# Mutating a minibinder against 7-carboxy-7-deazaguanine synthase

The target is a bacterial 7-carboxy-7-deazaguanine synthase.

Target sequence: MTAKIVEIFHSLQGEGLFLGQETTFVRFLGCNLFCSYCDTLYARDEKRAAEMTLDQVLSAVSLTAKPGQFVSLTGGEPLLWAKFVAGLGPRLRECGLRVYLETNGTLVKEMAVLSDKVDAVAMDIKPPSDCGQQLWDTHREFLELVKDRAFVKLVITSGILPDEVERAAGLVAGVGRGIPLVLQPASGELAPDMGLVRKYQAAASRQLDDVKIIFQMHKRWGVR

Starting binder sequence: MDPRLRRLVRRLAEIARRLGLDADEVERLAERYDDPEAAGKFFDALNYMVNRVKDPEDFDLIERVAFRFWDEVIREARRRR

Folding the sequences together gives this model.
Amino acid sequence: MTAKIVEIFHSLQGEGLFLGQETTFVRFLGCNLFCSYCDTLYARDEKRAAEMTLDQVLSAVSLTAKPGQFVSLTGGEPLLWAKFVAGLGPRLRECGLRVYLETNGTLVKEMAVLSDKVDAVAMDIKPPSDCGQQLWDTHREFLELVKDRAFVKLVITSGILPDEVERAAGLVAGVGRGIPLVLQPASGELAPDMGLVRKYQAAASRQLDDVKIIFQMHKRWGVR
Amino acid sequence: MDPRLRRLVRRLAEIARRLGLDADEVERLAERYDDPEAAGKFFDALNYMVNRVKDPEDFDLIERVAFRFWDEVIREARRRR
């Protein structure tokens, strides 16, 4: 069993609830969405990917990862490789590593195959203004599967609509009011007005217990 | 530590005090950017503050500190390689 891997590298986690923690990243090739805000477009370039076995990925991760640290399964969309991820997770745990899935929250059947083989999940909500699709029901189904170990991340671009922020907060609250919602301001040309991000935080907090603004550090500085 | 970052952290400490945090600890954590545990605690403090301040100028200061502090942490991580 193999997967196409764009890169494996060790760095500090630059986003989400585990920001600042030493993490080894495994970036999978491909994605099932084409979002207007995507800062990892190179993860779609097949020329950048190598075909790797489970043992080859484990060997590469072992060069830098230490027991107790996270290994981030990211990409593109890592759930395009769900069978491989399901095989990899237990092997990483046997090495004393914590398995962290970063996902666009759309591949529900694939997530069900993983079951409990990942320890933490960062699930995006992709609003129509970003991805051109109505994914609300799909995101809700995905979140139901992972609610005991997930936080939700919503990238706030200059193009996001207030109704989309309200809808995202309602979606998360409907699954569990205690599920953290992270509002992540976009970088670059799609960066939002920060006063507006604060207003979105206040609005979302009417429905949820834990709404945080967390900046995306590693993308702004070009650090992997 | 970058002198510009140190000046910003002093200003941040005033925000920290207004929010009920230990301002001296916030400054001390910033100076320990070469320790991943201390860096993590400093990011936790920044996230706590950015989510509670109301003034746009305070928000801007916290953002500026966050990005400059990240640069110091990454520079130190590269030096250890």

Every structure and outcome here comes from computational prediction, with no affinity measured in the lab.

## I74A

Q: Good or bad for predicted binding: I74A in the binder?

A: Neither good nor bad. I74, in the binder's fourth helix, rests against target L12, and the shorter alanine makes no lasting contact. The loss may be cheap because binder W70 and V73 also cover L12. The starting design remains the parent sequence.

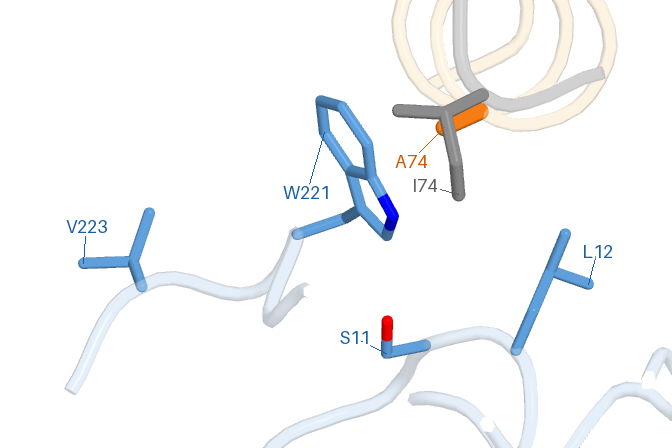
I74A near target S11, L12, W221 and V223, with the old side chain in gray, the new one in orange and target residues in blue. In every panel, a dashed line is a polar contact in that particular model; the discussion ignores those that don't recur across predictions.

## F59S

Q: Is the effect of F59S on predicted affinity positive, negative, or null?

A: Negative. F59, early in the fourth helix, lies against target M194, R198 and F215. With serine there, the binder can no longer be placed on the target with confidence. A small polar side chain probably cannot cover this largely greasy patch, and F59 stays.

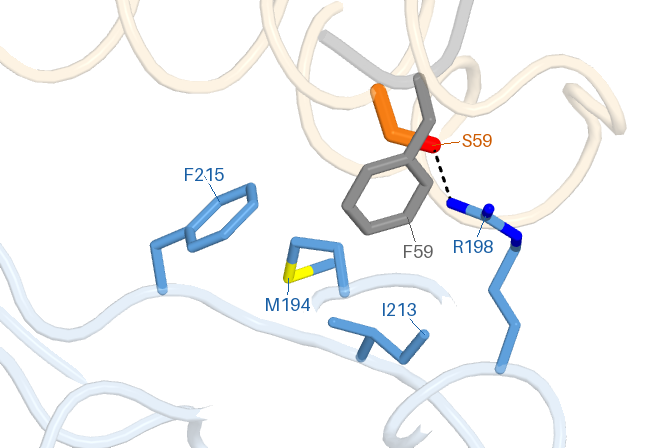
F59S with target M194, R198, I213 and F215.

## F59W/F67H

Q: Does F59W/F67H make this a better binder in the predictions?

A: Yes, a much better one. W59 keeps target M194 and F215, gives up R198, and reaches V197 and I213, while binder P56 settles against target M194. Further along the helix, F67 touched target M217, R220 and W221, and histidine holds on to M217 alone.

The larger indole ring plausibly fills the hydrophobic patch better, though this mutant alone cannot divide the credit. Both mutations enter the parent sequence.

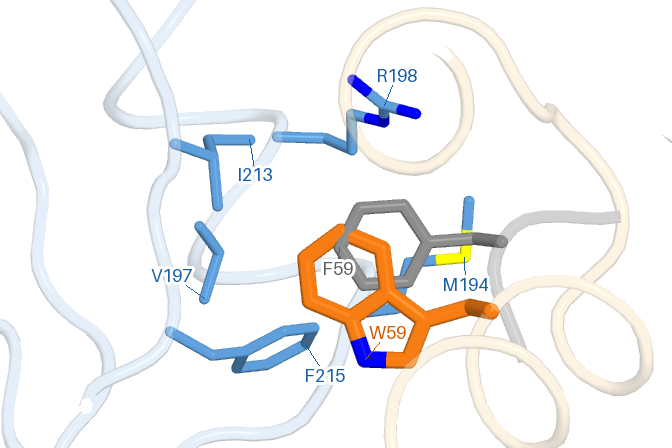
F59W with target M194, V197, R198, I213 and F215.

## W70L

Q: Suppose someone swapped in W70L. Would that be an upgrade for modelled binding?

A: No, a major downgrade. W70, in the middle of the fourth helix, spreads across target L12, Q13, G14 and M217. Leucine meets only target H218, and the whole binder shifts. Some contacts form, including a hydrogen bond from binder N47 to the target's F215 backbone, but others with target G20, E22 and R198 are lost.

The broad, flat ring seems to seat the binder in a way that leucine cannot. W70 stays.

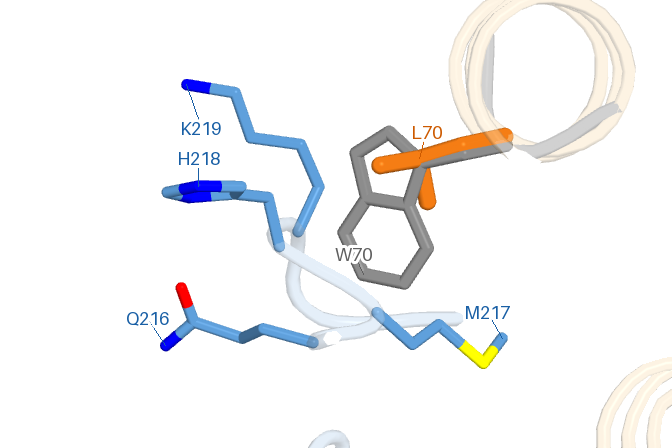
W70L with target Q216, M217, H218 and K219, the old binder overlaid on the new pose.

## W59F

Q: What is the predicted binding consequence of W59F?

A: Decline. It is a steep one. Phenylalanine retains target M194 but lets go of V197, I213 and F215, and binder P56 comes away from M194 too. A new hydrogen bond from binder W70 to the target's H218 backbone does not compensate.

Because H67 is still present, this reversal isolates the value of W59. Serine, phenylalanine and tryptophan together suggest that the site rewards a large hydrophobic surface. The parent sequence keeps W59.

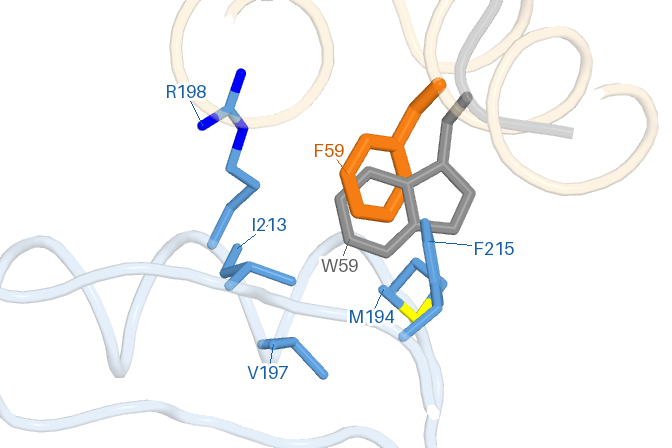
W59F with target M194, V197, R198, I213 and F215.

## R81Q

Q: Should I expect R81Q to leave binding intact, or change it?

A: Expect a change for the better. R81, the binder's last residue, only grazes target H10 in the parent sequence, and glutamine has no stable partner. Nearby, binder R78 comes to rest on target W221. Removing a charge from this arginine-rich tail may help it settle, but the contacts offer no firm explanation. Q81 is carried forward.

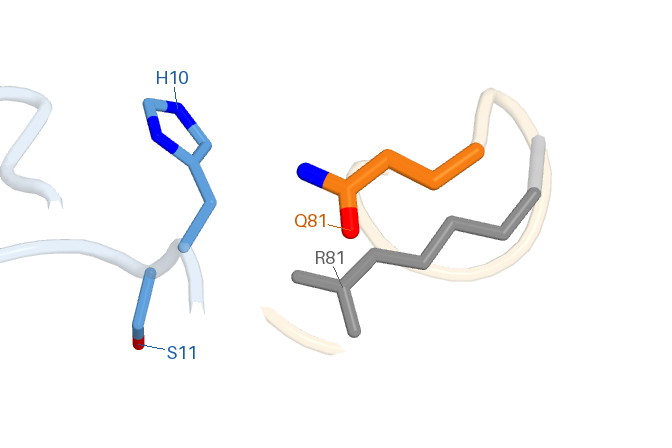
R81Q with target H10 and S11.

## A77L

Q: Good or bad for predicted binding: A77L?

A: Good. A77, near the end of the fourth helix, touches target W221, whereas leucine lies against target H10 and S11. Its extra length probably lets the helix rest on that strand, since even polar residues offer carbon surfaces to pack against. L77 joins the parent sequence.

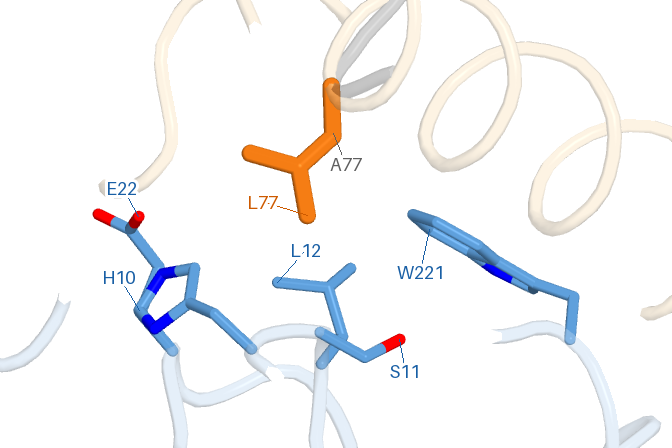
A77L with target H10, S11, L12, E22 and W221.

## V53G/R78N

Q: Is the effect of V53G/R78N on predicted affinity positive, negative, or null?

A: Strongly negative. Position 53, in the loop between the binder's third and fourth helices, keeps its backbone hydrogen bond to target R198. N78 loses the faint touch that arginine had with target R224. Binder W59 trades target V197 for R198, P56 leaves target M194, and Q81 picks up target H10.

Glycine may loosen the loop that positions P56 and W59, but either mutation could be responsible. Neither is kept.

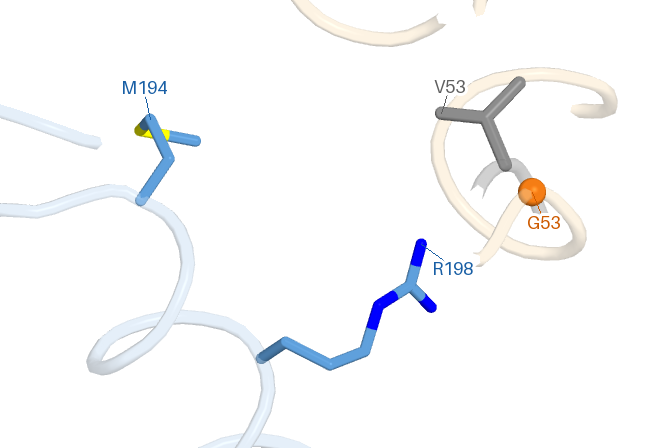
V53G with target M194 and R198.

## V73W

Q: Does V73W make this a better binder in the predictions?

A: No, a worse one. Valine and tryptophan at this fourth-helix position both contact target L12, so the extra bulk finds no new partner. The ring may be awkward to fit, though the contacts do not show why. V73 stays.

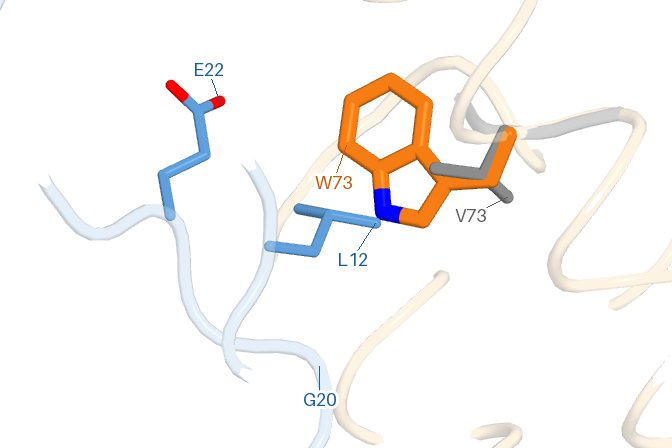
V73W with target L12, G20 and E22.

## N47L

Q: Would swapping in N47L be an upgrade for modelled binding?

A: No, a downgrade. In the third helix, either side chain sits against target I214. Leucine looks like a natural match for isoleucine, but the interface rearranges around it. Binder A66 gains target F215 and L77 gains target L12 and E22, while W59 loses target F215 and P36 loses target E22. Disturbing W59 may outweigh the gains, and N47 is retained.

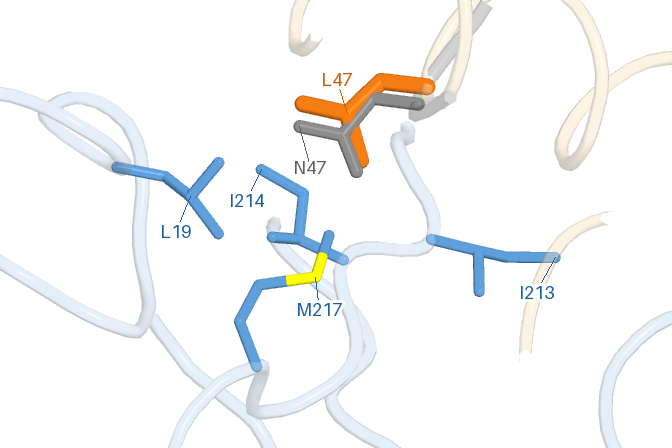
N47L with target L19, I213, I214 and M217.

## E63F

Q: What is the predicted binding consequence of E63F?

A: Decline. The drop is large. E63, a helical turn beyond W59, leans on target F215. Phenylalanine does the same, while binder F43 loses target M217.

In the starting design E63 also forms a salt bridge with target R220, so a negative charge may suit this neighborhood. That bridge is not a steady contact in the parent sequence, which makes the explanation tentative. E63 stays.

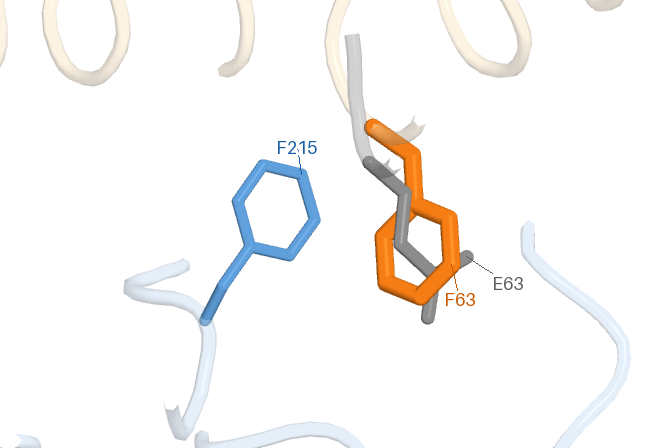
E63F with target F215.

## L77W

Q: Should I expect L77W to leave binding intact, or change it?

A: Expect a change for the worse. Tryptophan keeps leucine's contacts with target H10 and S11, adds L12 and E22, and hydrogen-bonds to E22. However, binder V73 loses target L12, and W70 loses target H218.

The big ring appears to gain at its neighbors' expense. With alanine also faring worse than leucine, a medium size looks best here, and L77 remains.

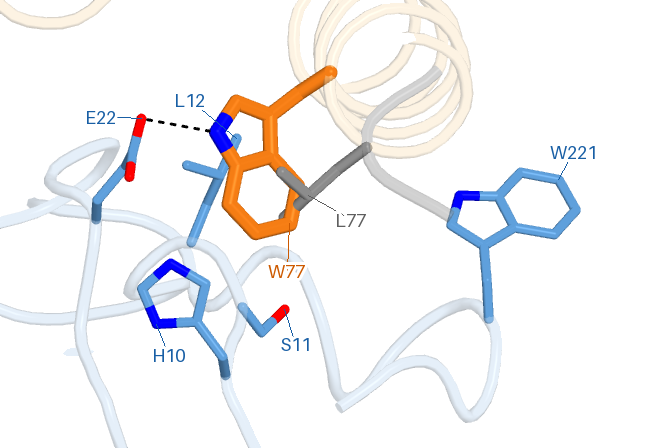
L77W with target H10, S11, L12, E22 and W221.

## R52S/E63R

Q: Good or bad for predicted binding: R52S/E63R?

A: Bad. Position 52, at the end of the third helix, only brushes target R198 as either residue. R63 still leans on target F215, and binder L77 gains target L12, so the contacts do not account for the drop. The charge reversal fits a preference for an acid at 63, but R52S may contribute. Both mutations are dropped.

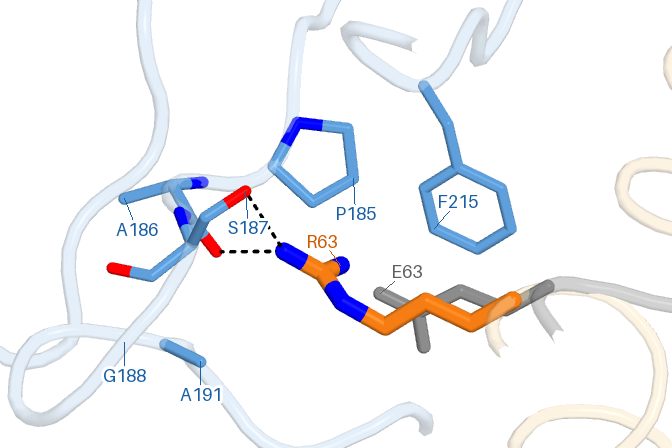
E63R with target P185, A186, S187, G188, A191 and F215.

## N51I

Q: Is the effect of N51I on predicted affinity positive, negative, or null?

A: Strongly negative. N51, in the third helix, hydrogen-bonds to target Q201 and the I213 backbone, and nestles against target K212 and I213. Its own backbone bonds to target R198. With isoleucine, no reliable binding arrangement emerges.

Asparagine's amide can both donate and accept hydrogen bonds, and isoleucine's side chain can do neither. That likely removes an anchor holding the binder in register. N51 stays.

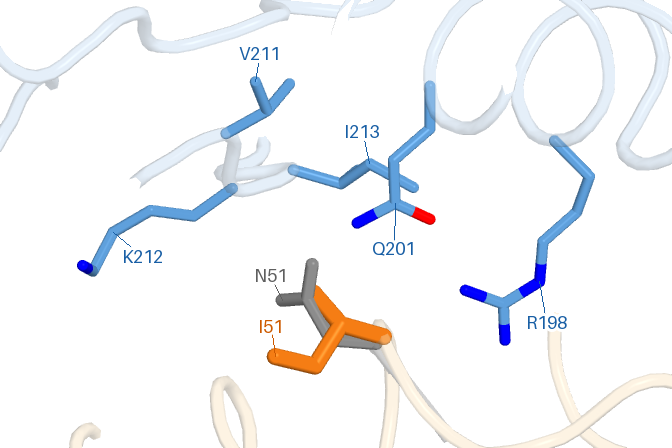
N51I with target R198, Q201, V211, K212 and I213, the mutant overlaid on the parent's pose.

## E63F/R78V

Q: Does E63F/R78V make this a better binder in the predictions?

A: No, a much worse one. F63 again touches target F215, and binder F43 again loses target M217. Position 78 swaps a glancing contact with target R224 for one with W221. Binder P56 leaves target M194, while W59 gains target R198 and R80 forms a salt bridge with target E22.

E63F alone already carries a large predicted cost, so all we learn about R78V is that it offers no rescue. The parent sequence is unchanged.

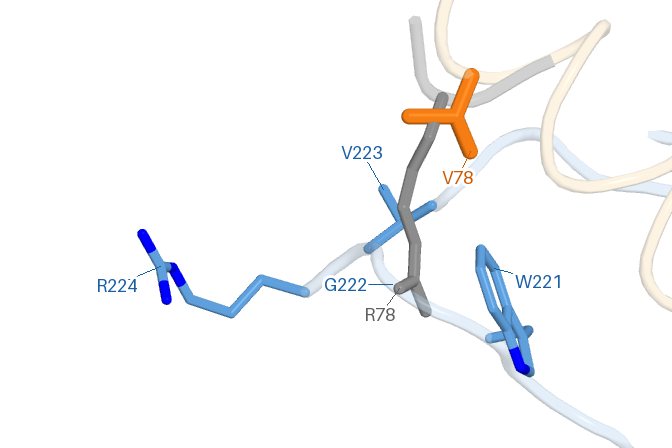
R78V with target W221, G222, V223 and R224.

## F43Y

Q: Suppose someone swapped in F43Y. Would that be an upgrade for modelled binding?

A: No, more of a wash. F43, in the third helix, covers target L19, G20 and M217. Tyrosine keeps L19 and M217 but loses G20. The shared ring seems to do the work, with the hydroxyl finding no hydrogen bond to the target. F43 is kept.

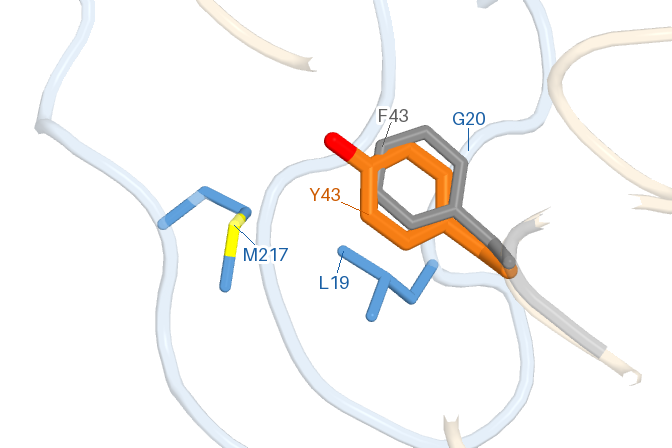
F43Y with target L19, G20 and M217.

## K54R

Q: What is the predicted binding consequence of K54R?

A: None. Lysine and arginine in this binder loop both just skim target M194. Binder W70 loses target H218, at no evident cost. One long, positive side chain seems as good as the other at the rim of the interface, and K54 stays.

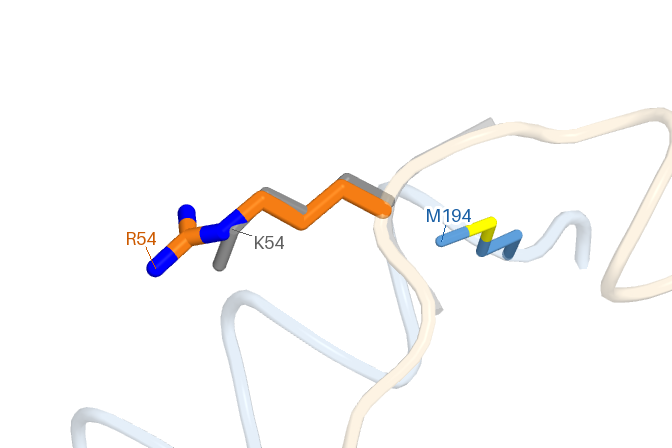
K54R with target M194.

## P56L/A66Y

Q: Should I expect P56L/A66Y to leave binding intact, or change it?

A: Expect a change for the worse. P56, at the start of the fourth helix, sits against target M194, which leucine hardly reaches. A66 touches target M217, and tyrosine extends to L19 and F215 as well. Binder L77 and R80 gain target E22, but P36 loses it, and F43 loses target M217.

Tyrosine may crowd F43, or the helix may miss proline's rigidity. The two effects cannot be separated, and neither mutation is kept.

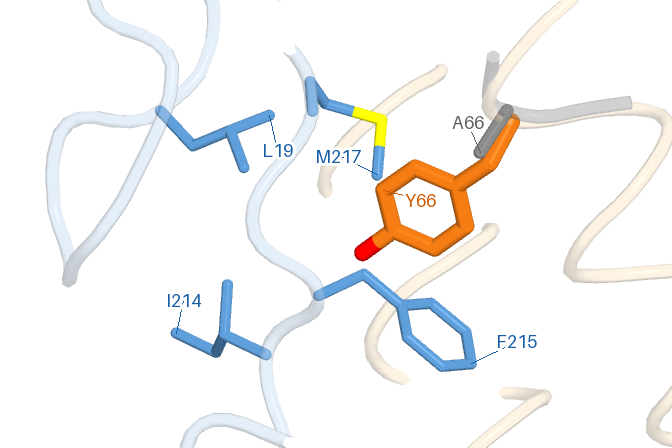
A66Y with target L19, I214, F215 and M217.

## The best design

The best design carries F59W/F67H/A77L/R81Q. It is predicted to bind far better than the starting design, with a confidently modelled interface.

Final binder sequence: MDPRLRRLVRRLAEIARRLGLDADEVERLAERYDDPEAAGKFFDALNYMVNRVKDPEDWDLIERVAHRFWDEVIRELRRRQ

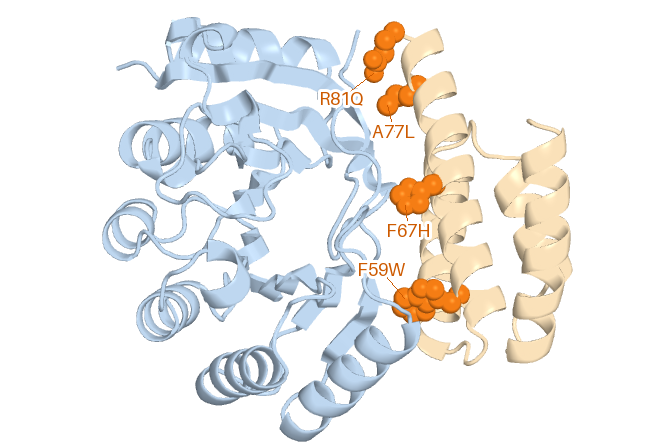
The final complex, with the target in pale blue, the binder in pale orange and side chains that differ from the start as orange spheres.

## What this target wants from a binder

The predictions favor two tryptophans and a polar anchor. Binder W59 covers target M194, V197, I213 and F215, while W70 spans target L12, Q13, G14, M217 and H218. Smaller side chains fare poorly at both sites. Binder N51 supplies an amide for target Q201 and the I213 backbone, and the binder's backbone around it holds target R198.

Around these anchors, the predictions favor moderate size: leucine at binder position 77 against target H10 and S11, and valine at 73 against target L12. They prefer glutamate at 63, asparagine at 47 and glutamine at 81. Position 43 accepts phenylalanine or tyrosine, 54 accepts lysine or arginine, and 74 tolerates alanine in the starting design. H67 is carried along without separate evidence that it helps.

The changes to avoid, by these predictions, are shrinking either tryptophan, making positions 47, 51 or 63 hydrophobic, and putting tryptophan at 73 or 77. Extra contacts from one side chain are a poor guide when its neighbors lose theirs.